The target was a T9SS type A sorting domain-containing protein from Bacteroidota.

Target sequence: MITIYLPLQFNSSNFEIKIFDLNGRLVIDEIHKSRNGKIDMTGLDKLEAAPYFIRITHKDSKATIQKKLVKY

Starting antibody Fv, with each chain numbered sequentially: VH: QVQLVQSGAEVKKPGSSVKVSCKASGYTSTYYEIHWVRQAPGQGLEWIGYISTYNGKTEYNQNFKDKATITADESTNTAYMELSSLRSEDTAFYFCARESPFGLYWGQGTTVTVSS VL: DIQLTQSPSSLSASVGDRVTMSCKSSQSLYDEGLDKNMLAWYQQKPGKAPKLLIYWEDNLESGVPSRFSGSGSGTDFTLTISSLQPEDIATYYCHQSYYGYTFGGGTKLEIK

A model of the two together, with the target as the first chain:
Amino acid sequence: MITIYLPLQFNSSNFEIKIFDLNGRLVIDEIHKSRNGKIDMTGLDKLEAAPYFIRITHKDSKATIQKKLVKY
Amino acid sequence: QVQLVQSGAEVKKPGSSVKVSCKASGYTSTYYEIHWVRQAPGQGLEWIGYISTYNGKTEYNQNFKDKATITADESTNTAYMELSSLRSEDTAFYFCARESPFGLYWGQGTTVTVSS
Amino acid sequence: DIQLTQSPSSLSASVGDRVTMSCKSSQSLYDEGLDKNMLAWYQQKPGKAPKLLIYWEDNLESGVPSRFSGSGSGTDFTLTISSLQPEDIATYYCHQSYYGYTFGGGTKLEIK
Repeated sequence: MITIYLPLQFNSSNFEIKIFDLNGRLVIDEIHKSRNGKIDMTGLDKLEAAPYFIRITHKDSKATIQKKLVKY
Repeated sequence: QVQLVQSGAEVKKPGSSVKVSCKASGYTSTYYEIHWVRQAPGQGLEWIGYISTYNGKTEYNQNFKDKATITADESTNTAYMELSSLRSEDTAFYFCARESPFGLYWGQGTTVTVSS
Repeated sequence: DIQLTQSPSSLSASVGDRVTMSCKSSQSLYDEGLDKNMLAWYQQKPGKAPKLLIYWEDNLESGVPSRFSGSGSGTDFTLTISSLQPEDIATYYCHQSYYGYTFGGGTKLEIK
């Protein structure tokens, strides 16, 4: 399980979560609702150990951030 | 590297429709975000929309919402774009491209010519 | 919508020249998570699909000659060719992926 922590103003909001591998393969593309300032994701445990890129978009404001993610 | 191969050139009459395909070479259980881009003769690049083959979600440039319909068939790794109610100003090159964190990787393009 | 304005619209130069072209964004393209500007450059040769040259403002795509480079700030970006070669005849487009998807109008590069 991976937990994404959010600023409090985004609590109870919908987020578009996209995860790409280094070859551009889309391995996750899901809508998650934040609770208590965070998003808990469970399906990531099944990803292979590798680097990924995560793109997080707040659906209402369209604010977007991308980060590198490494699974061990 | 994944290659995108598009269907061949199309010549259509005004008022008809056309469906362009974009096949990703590779394993059948692979998902992509596939974008469509128009380029009228001698003009720049204009984003039409995309589909996520993971969940079927689409988004469109507002200018194309009533013109283009983007779909995908996961079982064949193929995305499609259908253009409806064709007019002569729809004559253009149409490209598909897959998104990555780094940028877009393009198919070879499909010419659509609309003439009476 | 984020708008991209490229200048000049066309450019003529000689083999061996240093060539620069500009792309200006209507708003910042800076992504705090990557610490990068979400601006890419594409080369399109006549009759061909666009090809990625530069991503995240200044990162050279694999297989692209080192004479190509990118630079800029959150809104003002430059593509540079340090020594123009005959095969560099093309139209160059900037593209942003910060929010939505927008292309610049292109800069057509010709060799004298």

Every structure and outcome here was computed, and none was measured in an experiment.

The first variant changed heavy Ser52 to Asn in CDR-H2, where the serine hydrogen-bonded to target Asp29. It was predicted to be a far weaker binder than the starting design, which remained the incumbent. No reliable complex emerged, so the cause was uncertain, but the site may have had room only for a small side chain.

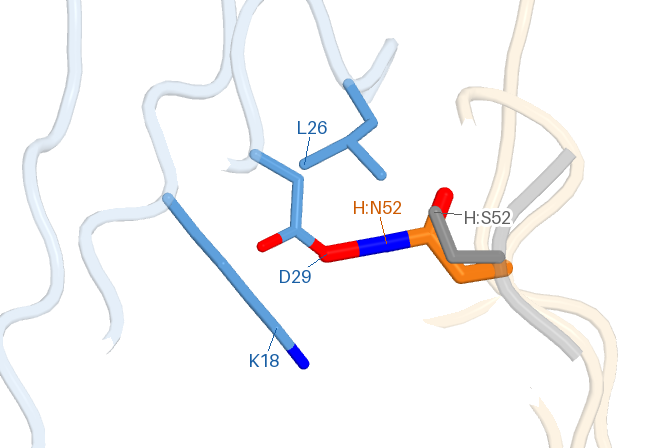
Heavy Ser52 to Asn is shown with the old side chain gray, the new one orange, and target Lys18, Leu26 and Asp29 blue. Dashes in these pictures mark polar contacts in a single prediction; the text counts only contacts that most of the models share.

The next variant combined heavy Lys57 to Arg with light Asp31 to Asn. The lysine formed a salt bridge with target Glu16, while the aspartate lay against target Ile65 and Gln66. Together, the edits were predicted to help binding, and both entered the incumbent. Heavy Arg57 kept the bridge, added another to target Asp29 and packed against target Glu16 and Ile31, while light Asn31 retained the aspartate's contacts. Elsewhere, the heavy CDR-H3 backbone gained hydrogen bonds to target Arg55 and Gln66. Arginine's broad charged group plausibly suited the two acids, but neither edit was tested alone.

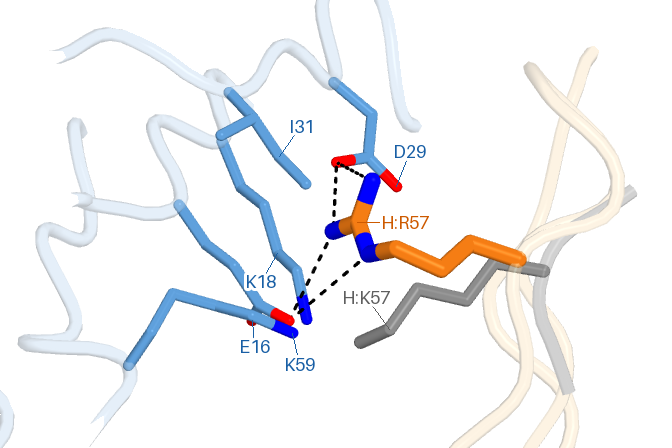
Heavy Lys57 to Arg is shown with target Glu16, Asp29 and Ile31.

Light Met38 to Phe altered a CDR-L1 residue resting against target Gln66. With this edit, the binder was expected to bind about as tightly, and the methionine stayed. Phenylalanine touched the same residue, suggesting that either hydrophobic side chain could serve.

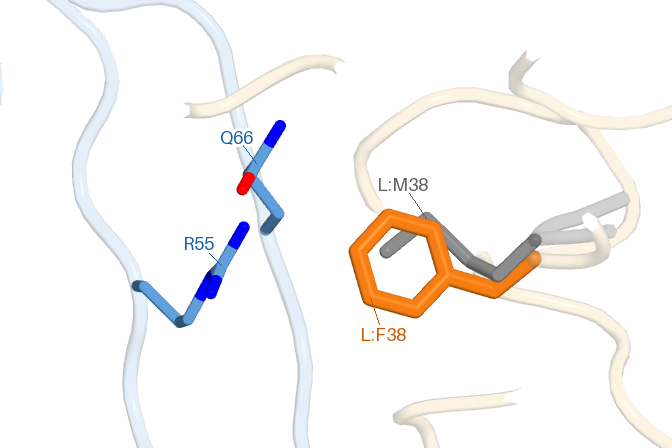
Light Met38 to Phe is shown with target Arg55 and Gln66.

Light Trp56 to Tyr replaced a CDR-L2 ring that packed against target Phe53. The result was a predicted affinity loss, and the edit was dropped. Tyrosine hydrogen-bonded to target Gln66 but lost the aromatic contact, which was probably worth more than the new bond.

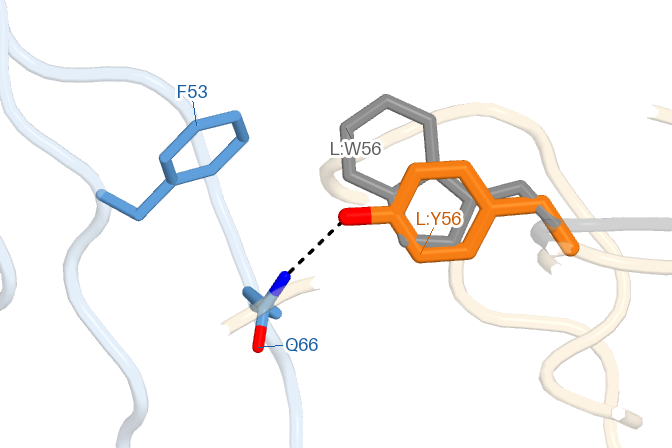
Light Trp56 to Tyr is shown with target Phe53 and Gln66.

Heavy Tyr54 to Glu changed a CDR-H2 residue lying across target Val27, Ile28 and Asp29. This variant was modelled as a far weaker binder than the incumbent and was discarded. It could not be placed on the target with confidence. A carboxylate was likely a poor match for hydrophobic residues bordered by an acid.

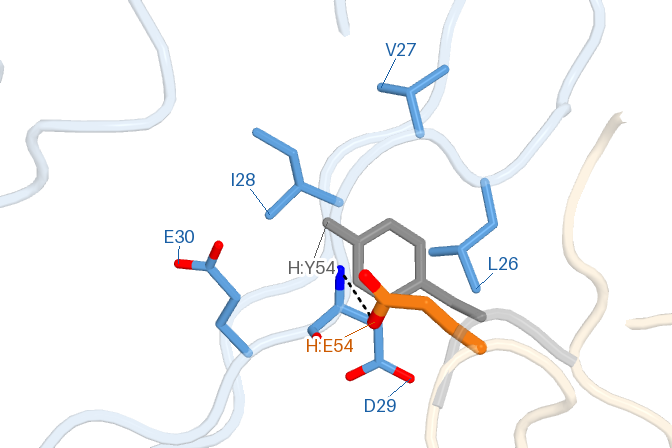
Heavy Tyr54 to Glu is shown with target Leu26 through Glu30.

Heavy Tyr54 to Leu replaced the same ring over the same target strand. The edit was computed to help binding and was carried forward. Leucine contacted target Leu26, Ile28 and Asp29, while heavy Tyr32 gained packing with target Gly24 and Arg25, and heavy Glu99 with target Phe20. Taken with the glutamate result, this suggested that the site favored hydrophobicity without needing a ring.

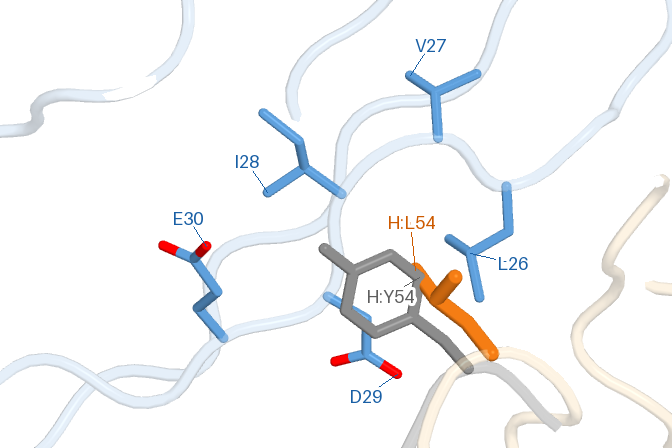
Heavy Tyr54 to Leu is shown with target Leu26 through Glu30.

Heavy Ser52 to Trp came with heavy Pro101 to Tyr. The serine bonded to target Asp29, and the CDR-H3 proline nestled against target Phe20 and Phe53. With both edits, the binder was expected to bind much less tightly, so neither was kept. No dependable binding geometry was found. Either large ring might have crowded the interface.

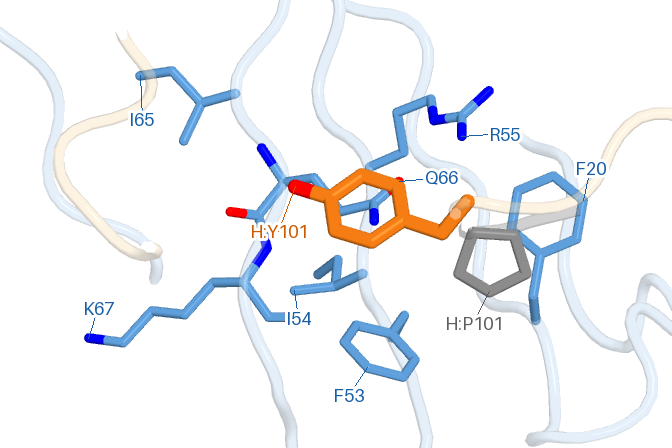
Heavy Pro101 to Tyr is shown laid onto the earlier design's pose, with target Phe20, Phe53, Arg55 and Gln66.

Heavy Pro101 to Trp then changed only the proline beside those two target phenylalanines. It brought a large predicted affinity loss, and the incumbent stood. The complex was again too uncertain to read, but a bulky residue here was apparently disruptive enough by itself.

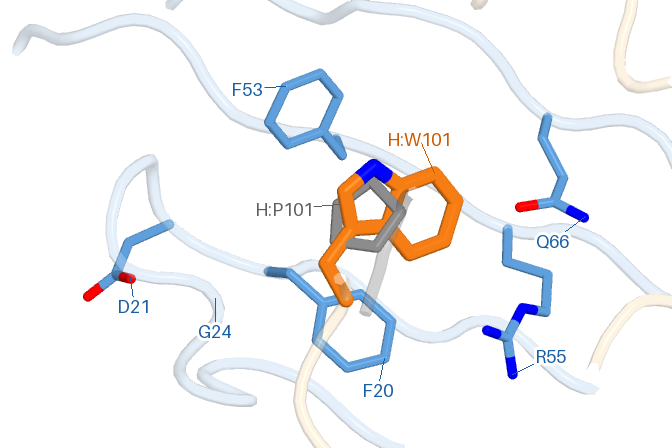
Heavy Pro101 to Trp is shown with target Phe20, Phe53, Arg55 and Gln66.

Light Tyr98 to Gln edited a CDR-L3 residue that touched target Thr64 and hydrogen-bonded to it through the main chain. This variant was predicted to be a stronger binder than the incumbent and replaced it. Glutamine preserved those bonds and added one from its side chain to the backbone of target Thr64, as did light Asn31. An amide probably suited this exposed strand better than a ring.

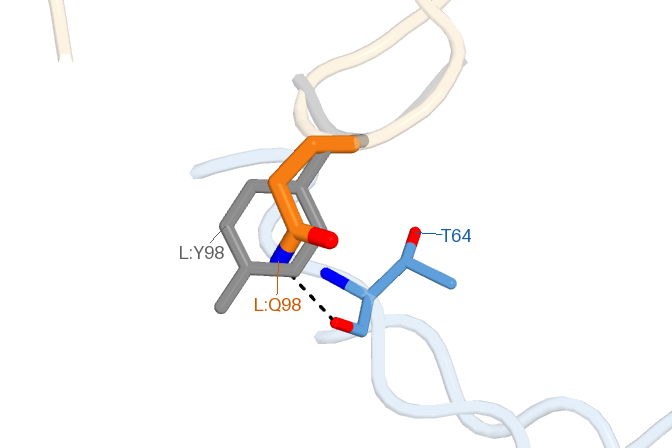
Light Tyr98 to Gln is shown with target Thr64.

Heavy Glu99 to Asp was paired with heavy Ser100 to Thr. The glutamate touched target Phe20 and formed a salt bridge with target Arg55, to which the serine's backbone also bonded. The pair was computed to be binding-neutral and was not adopted. Aspartate kept the bridge but gave up packing, while threonine kept the backbone bond and reached target Gly24. Preserving the polar links may have been sufficient.

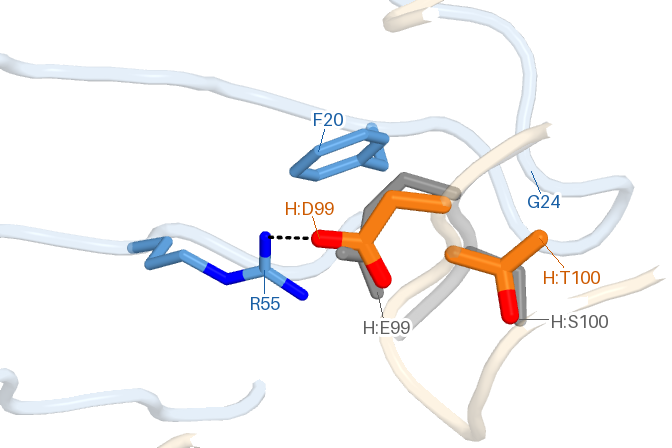
Heavy Glu99 to Asp and heavy Ser100 to Thr are shown with target Phe20, Gly24 and Arg55.

Heavy Ser100 to Thr returned alongside heavy Asn55 to Ser, at a position that hydrogen-bonded to the backbone of target Asp29. The binder was expected to bind about as tightly, leaving the incumbent unchanged. Heavy Ser55 bonded to the side chain of target Asp29, heavy Arg57 took over the backbone bond, and the threonine again met target Gly24. This looked like an even exchange.

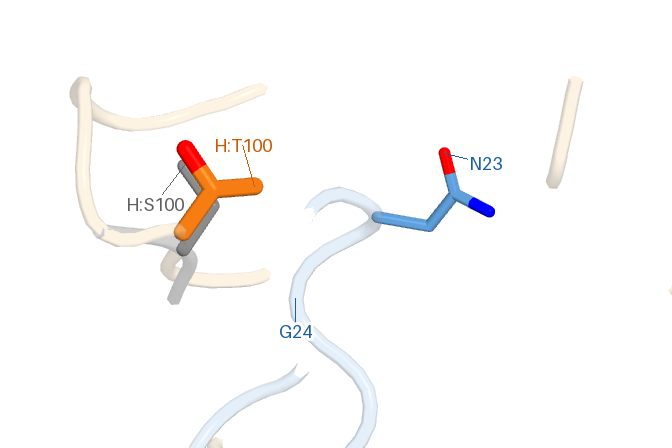
Heavy Ser100 to Thr is shown with target Asn23 and Gly24.

Another variant joined heavy Tyr31 to Phe with light Leu34 to Phe. The tyrosine shared a backbone hydrogen bond with target Leu26, and the leucine shared one with target Gln66 while touching target Phe53. Predicted affinity fell sharply, and both edits were dropped. Heavy Phe31 kept its bond, but light Phe34 lost its own, and heavy CDR-H3 lost bonds to target Asn23, Arg55 and Gln66. The bulkier light residue may have shifted the fit, though the two edits could not be separated.

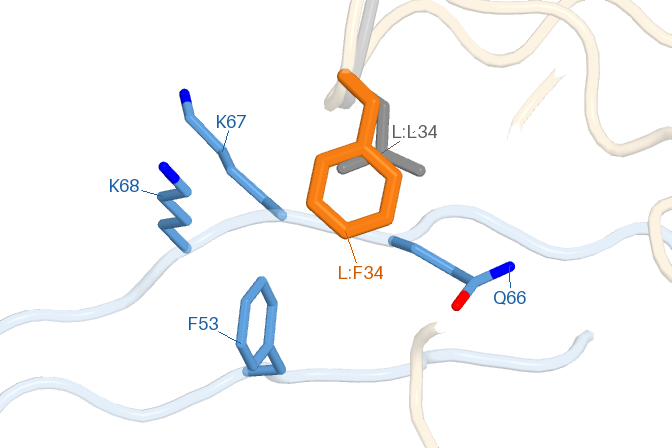
Light Leu34 to Phe is shown with target Phe53, Gln66 and Lys67.

Heavy Ser100 to Thr was then tried alone, at the residue whose backbone bonded to target Arg55. In modelled binding it was essentially no different from the incumbent, so serine stayed. The bond survived, as main-chain bonds often do, and the added contact with target Gly24 apparently counted for little.

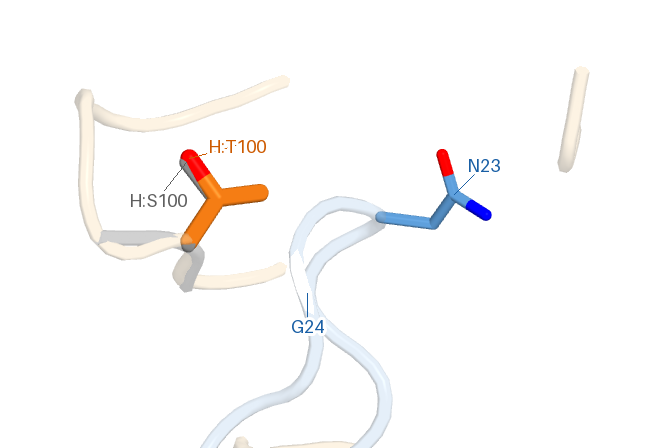
Heavy Ser100 to Thr is shown beside target Asn23 and Gly24.

Heavy Asn55 to Ser and heavy Glu99 to Asp together altered partners of target Asp29 and Arg55, respectively. They were predicted to be binding-neutral and were not retained. Serine still engaged target Asp29 and aspartate still bridged to target Arg55, suggesting that both positions tolerated shorter side chains of similar chemistry.

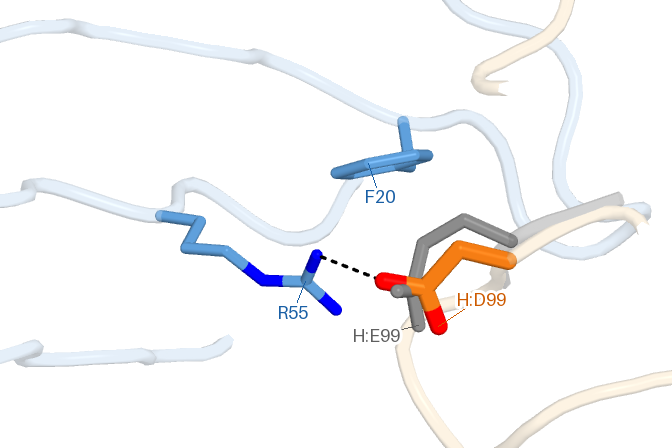
Heavy Glu99 to Asp is shown with target Phe20 and Arg55.

Heavy Pro101 to Glu revisited the proline that touched target Phe20 and Phe53 and bonded through its backbone to target Gln66. With this edit, the binder was expected to bind less tightly, and proline stayed. Glutamate lost the contact with target Phe20, and heavy Arg98 lost its bond to target Asn23. A flexible, charged residue probably fitted this aromatic patch less well than a compact ring.

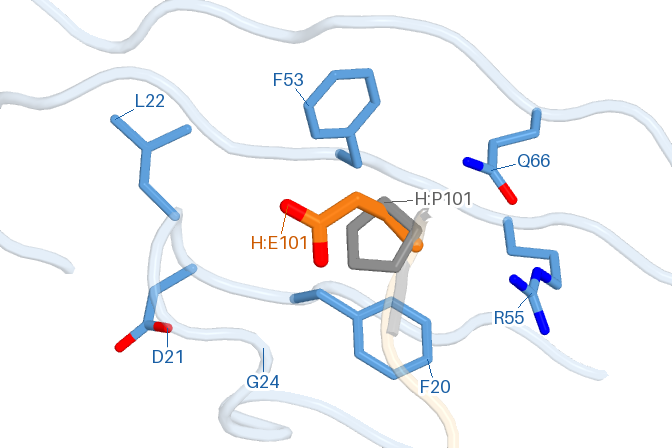
Heavy Pro101 to Glu is shown with target Phe20, Phe53 and Gln66.

Heavy Pro101 to Gln, at that same patch, came with light Gly33 to Trp, where the glycine only grazed target Ile65, Gln66 and Lys67. The variant showed a large predicted affinity loss and was set aside. Tryptophan packed against those residues and target Ile56, and glutamine bonded to the backbone of target Asp21. However, heavy-chain contacts with target Phe20, Asn23 and Gly24 were lost. Either edit could have disturbed its loop, since proline and glycine both strongly influence backbone shape.

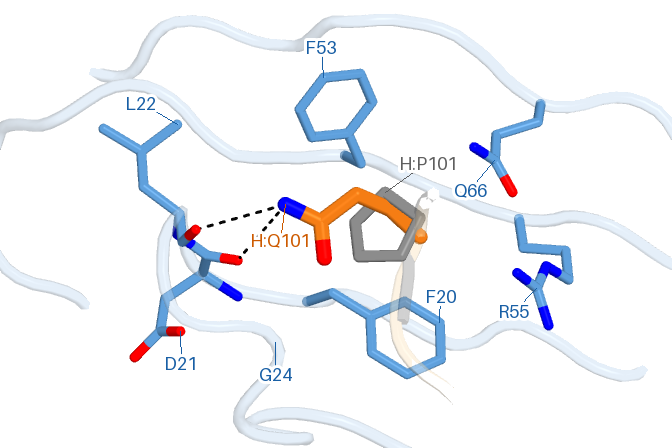
Heavy Pro101 to Gln is shown with target Phe20, Asp21, Phe53 and Gln66.

The best design overall carried heavy Tyr54 to Leu, heavy Lys57 to Arg, light Asp31 to Asn and light Tyr98 to Gln. It was predicted to bind far better than the starting design, with a confidently modelled interface.

Final sequence: VH: QVQLVQSGAEVKKPGSSVKVSCKASGYTSTYYEIHWVRQAPGQGLEWIGYISTLNGRTEYNQNFKDKATITADESTNTAYMELSSLRSEDTAFYFCARESPFGLYWGQGTTVTVSS VL: DIQLTQSPSSLSASVGDRVTMSCKSSQSLYNEGLDKNMLAWYQQKPGKAPKLLIYWEDNLESGVPSRFSGSGSGTDFTLTISSLQPEDIATYYCHQSQYGYTFGGGTKLEIK

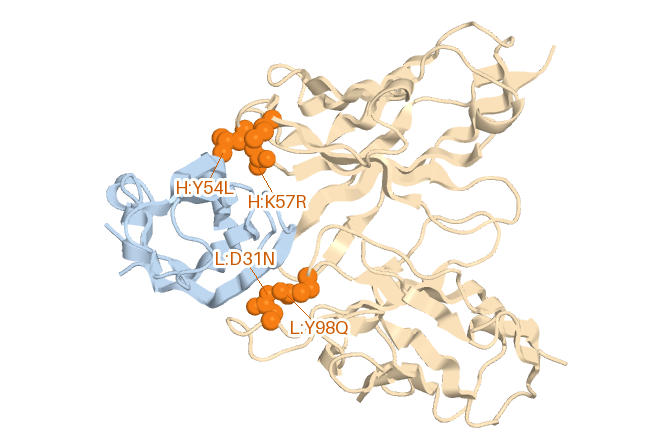
The final complex is shown with the target pale blue, the binder pale orange and the side chains that differ from the start as orange spheres.

Along target Leu26 to Asp29, the predictions favored hydrophobic leucine at heavy 54 and small, polar serine at heavy 52. Around target Phe20 and Phe53, they favored proline at heavy 101 and tryptophan at light 56. The backbone of target Thr64 suited an amide at light 98. Arginine at heavy 57, bridging target Glu16 and Asp29, and asparagine at light 31 were favored as a pair. Conservative edits at heavy 55, 99 and 100 and light 38 made little difference, though an acid at heavy 99 was always present to meet target Arg55.

The predictions argued against enlarging heavy Ser52, placing an acid at heavy 54, replacing heavy Pro101 or trading light Trp56 for tyrosine. Added bulk at light 33 or 34 was also suspect, although it was seen only in paired edits.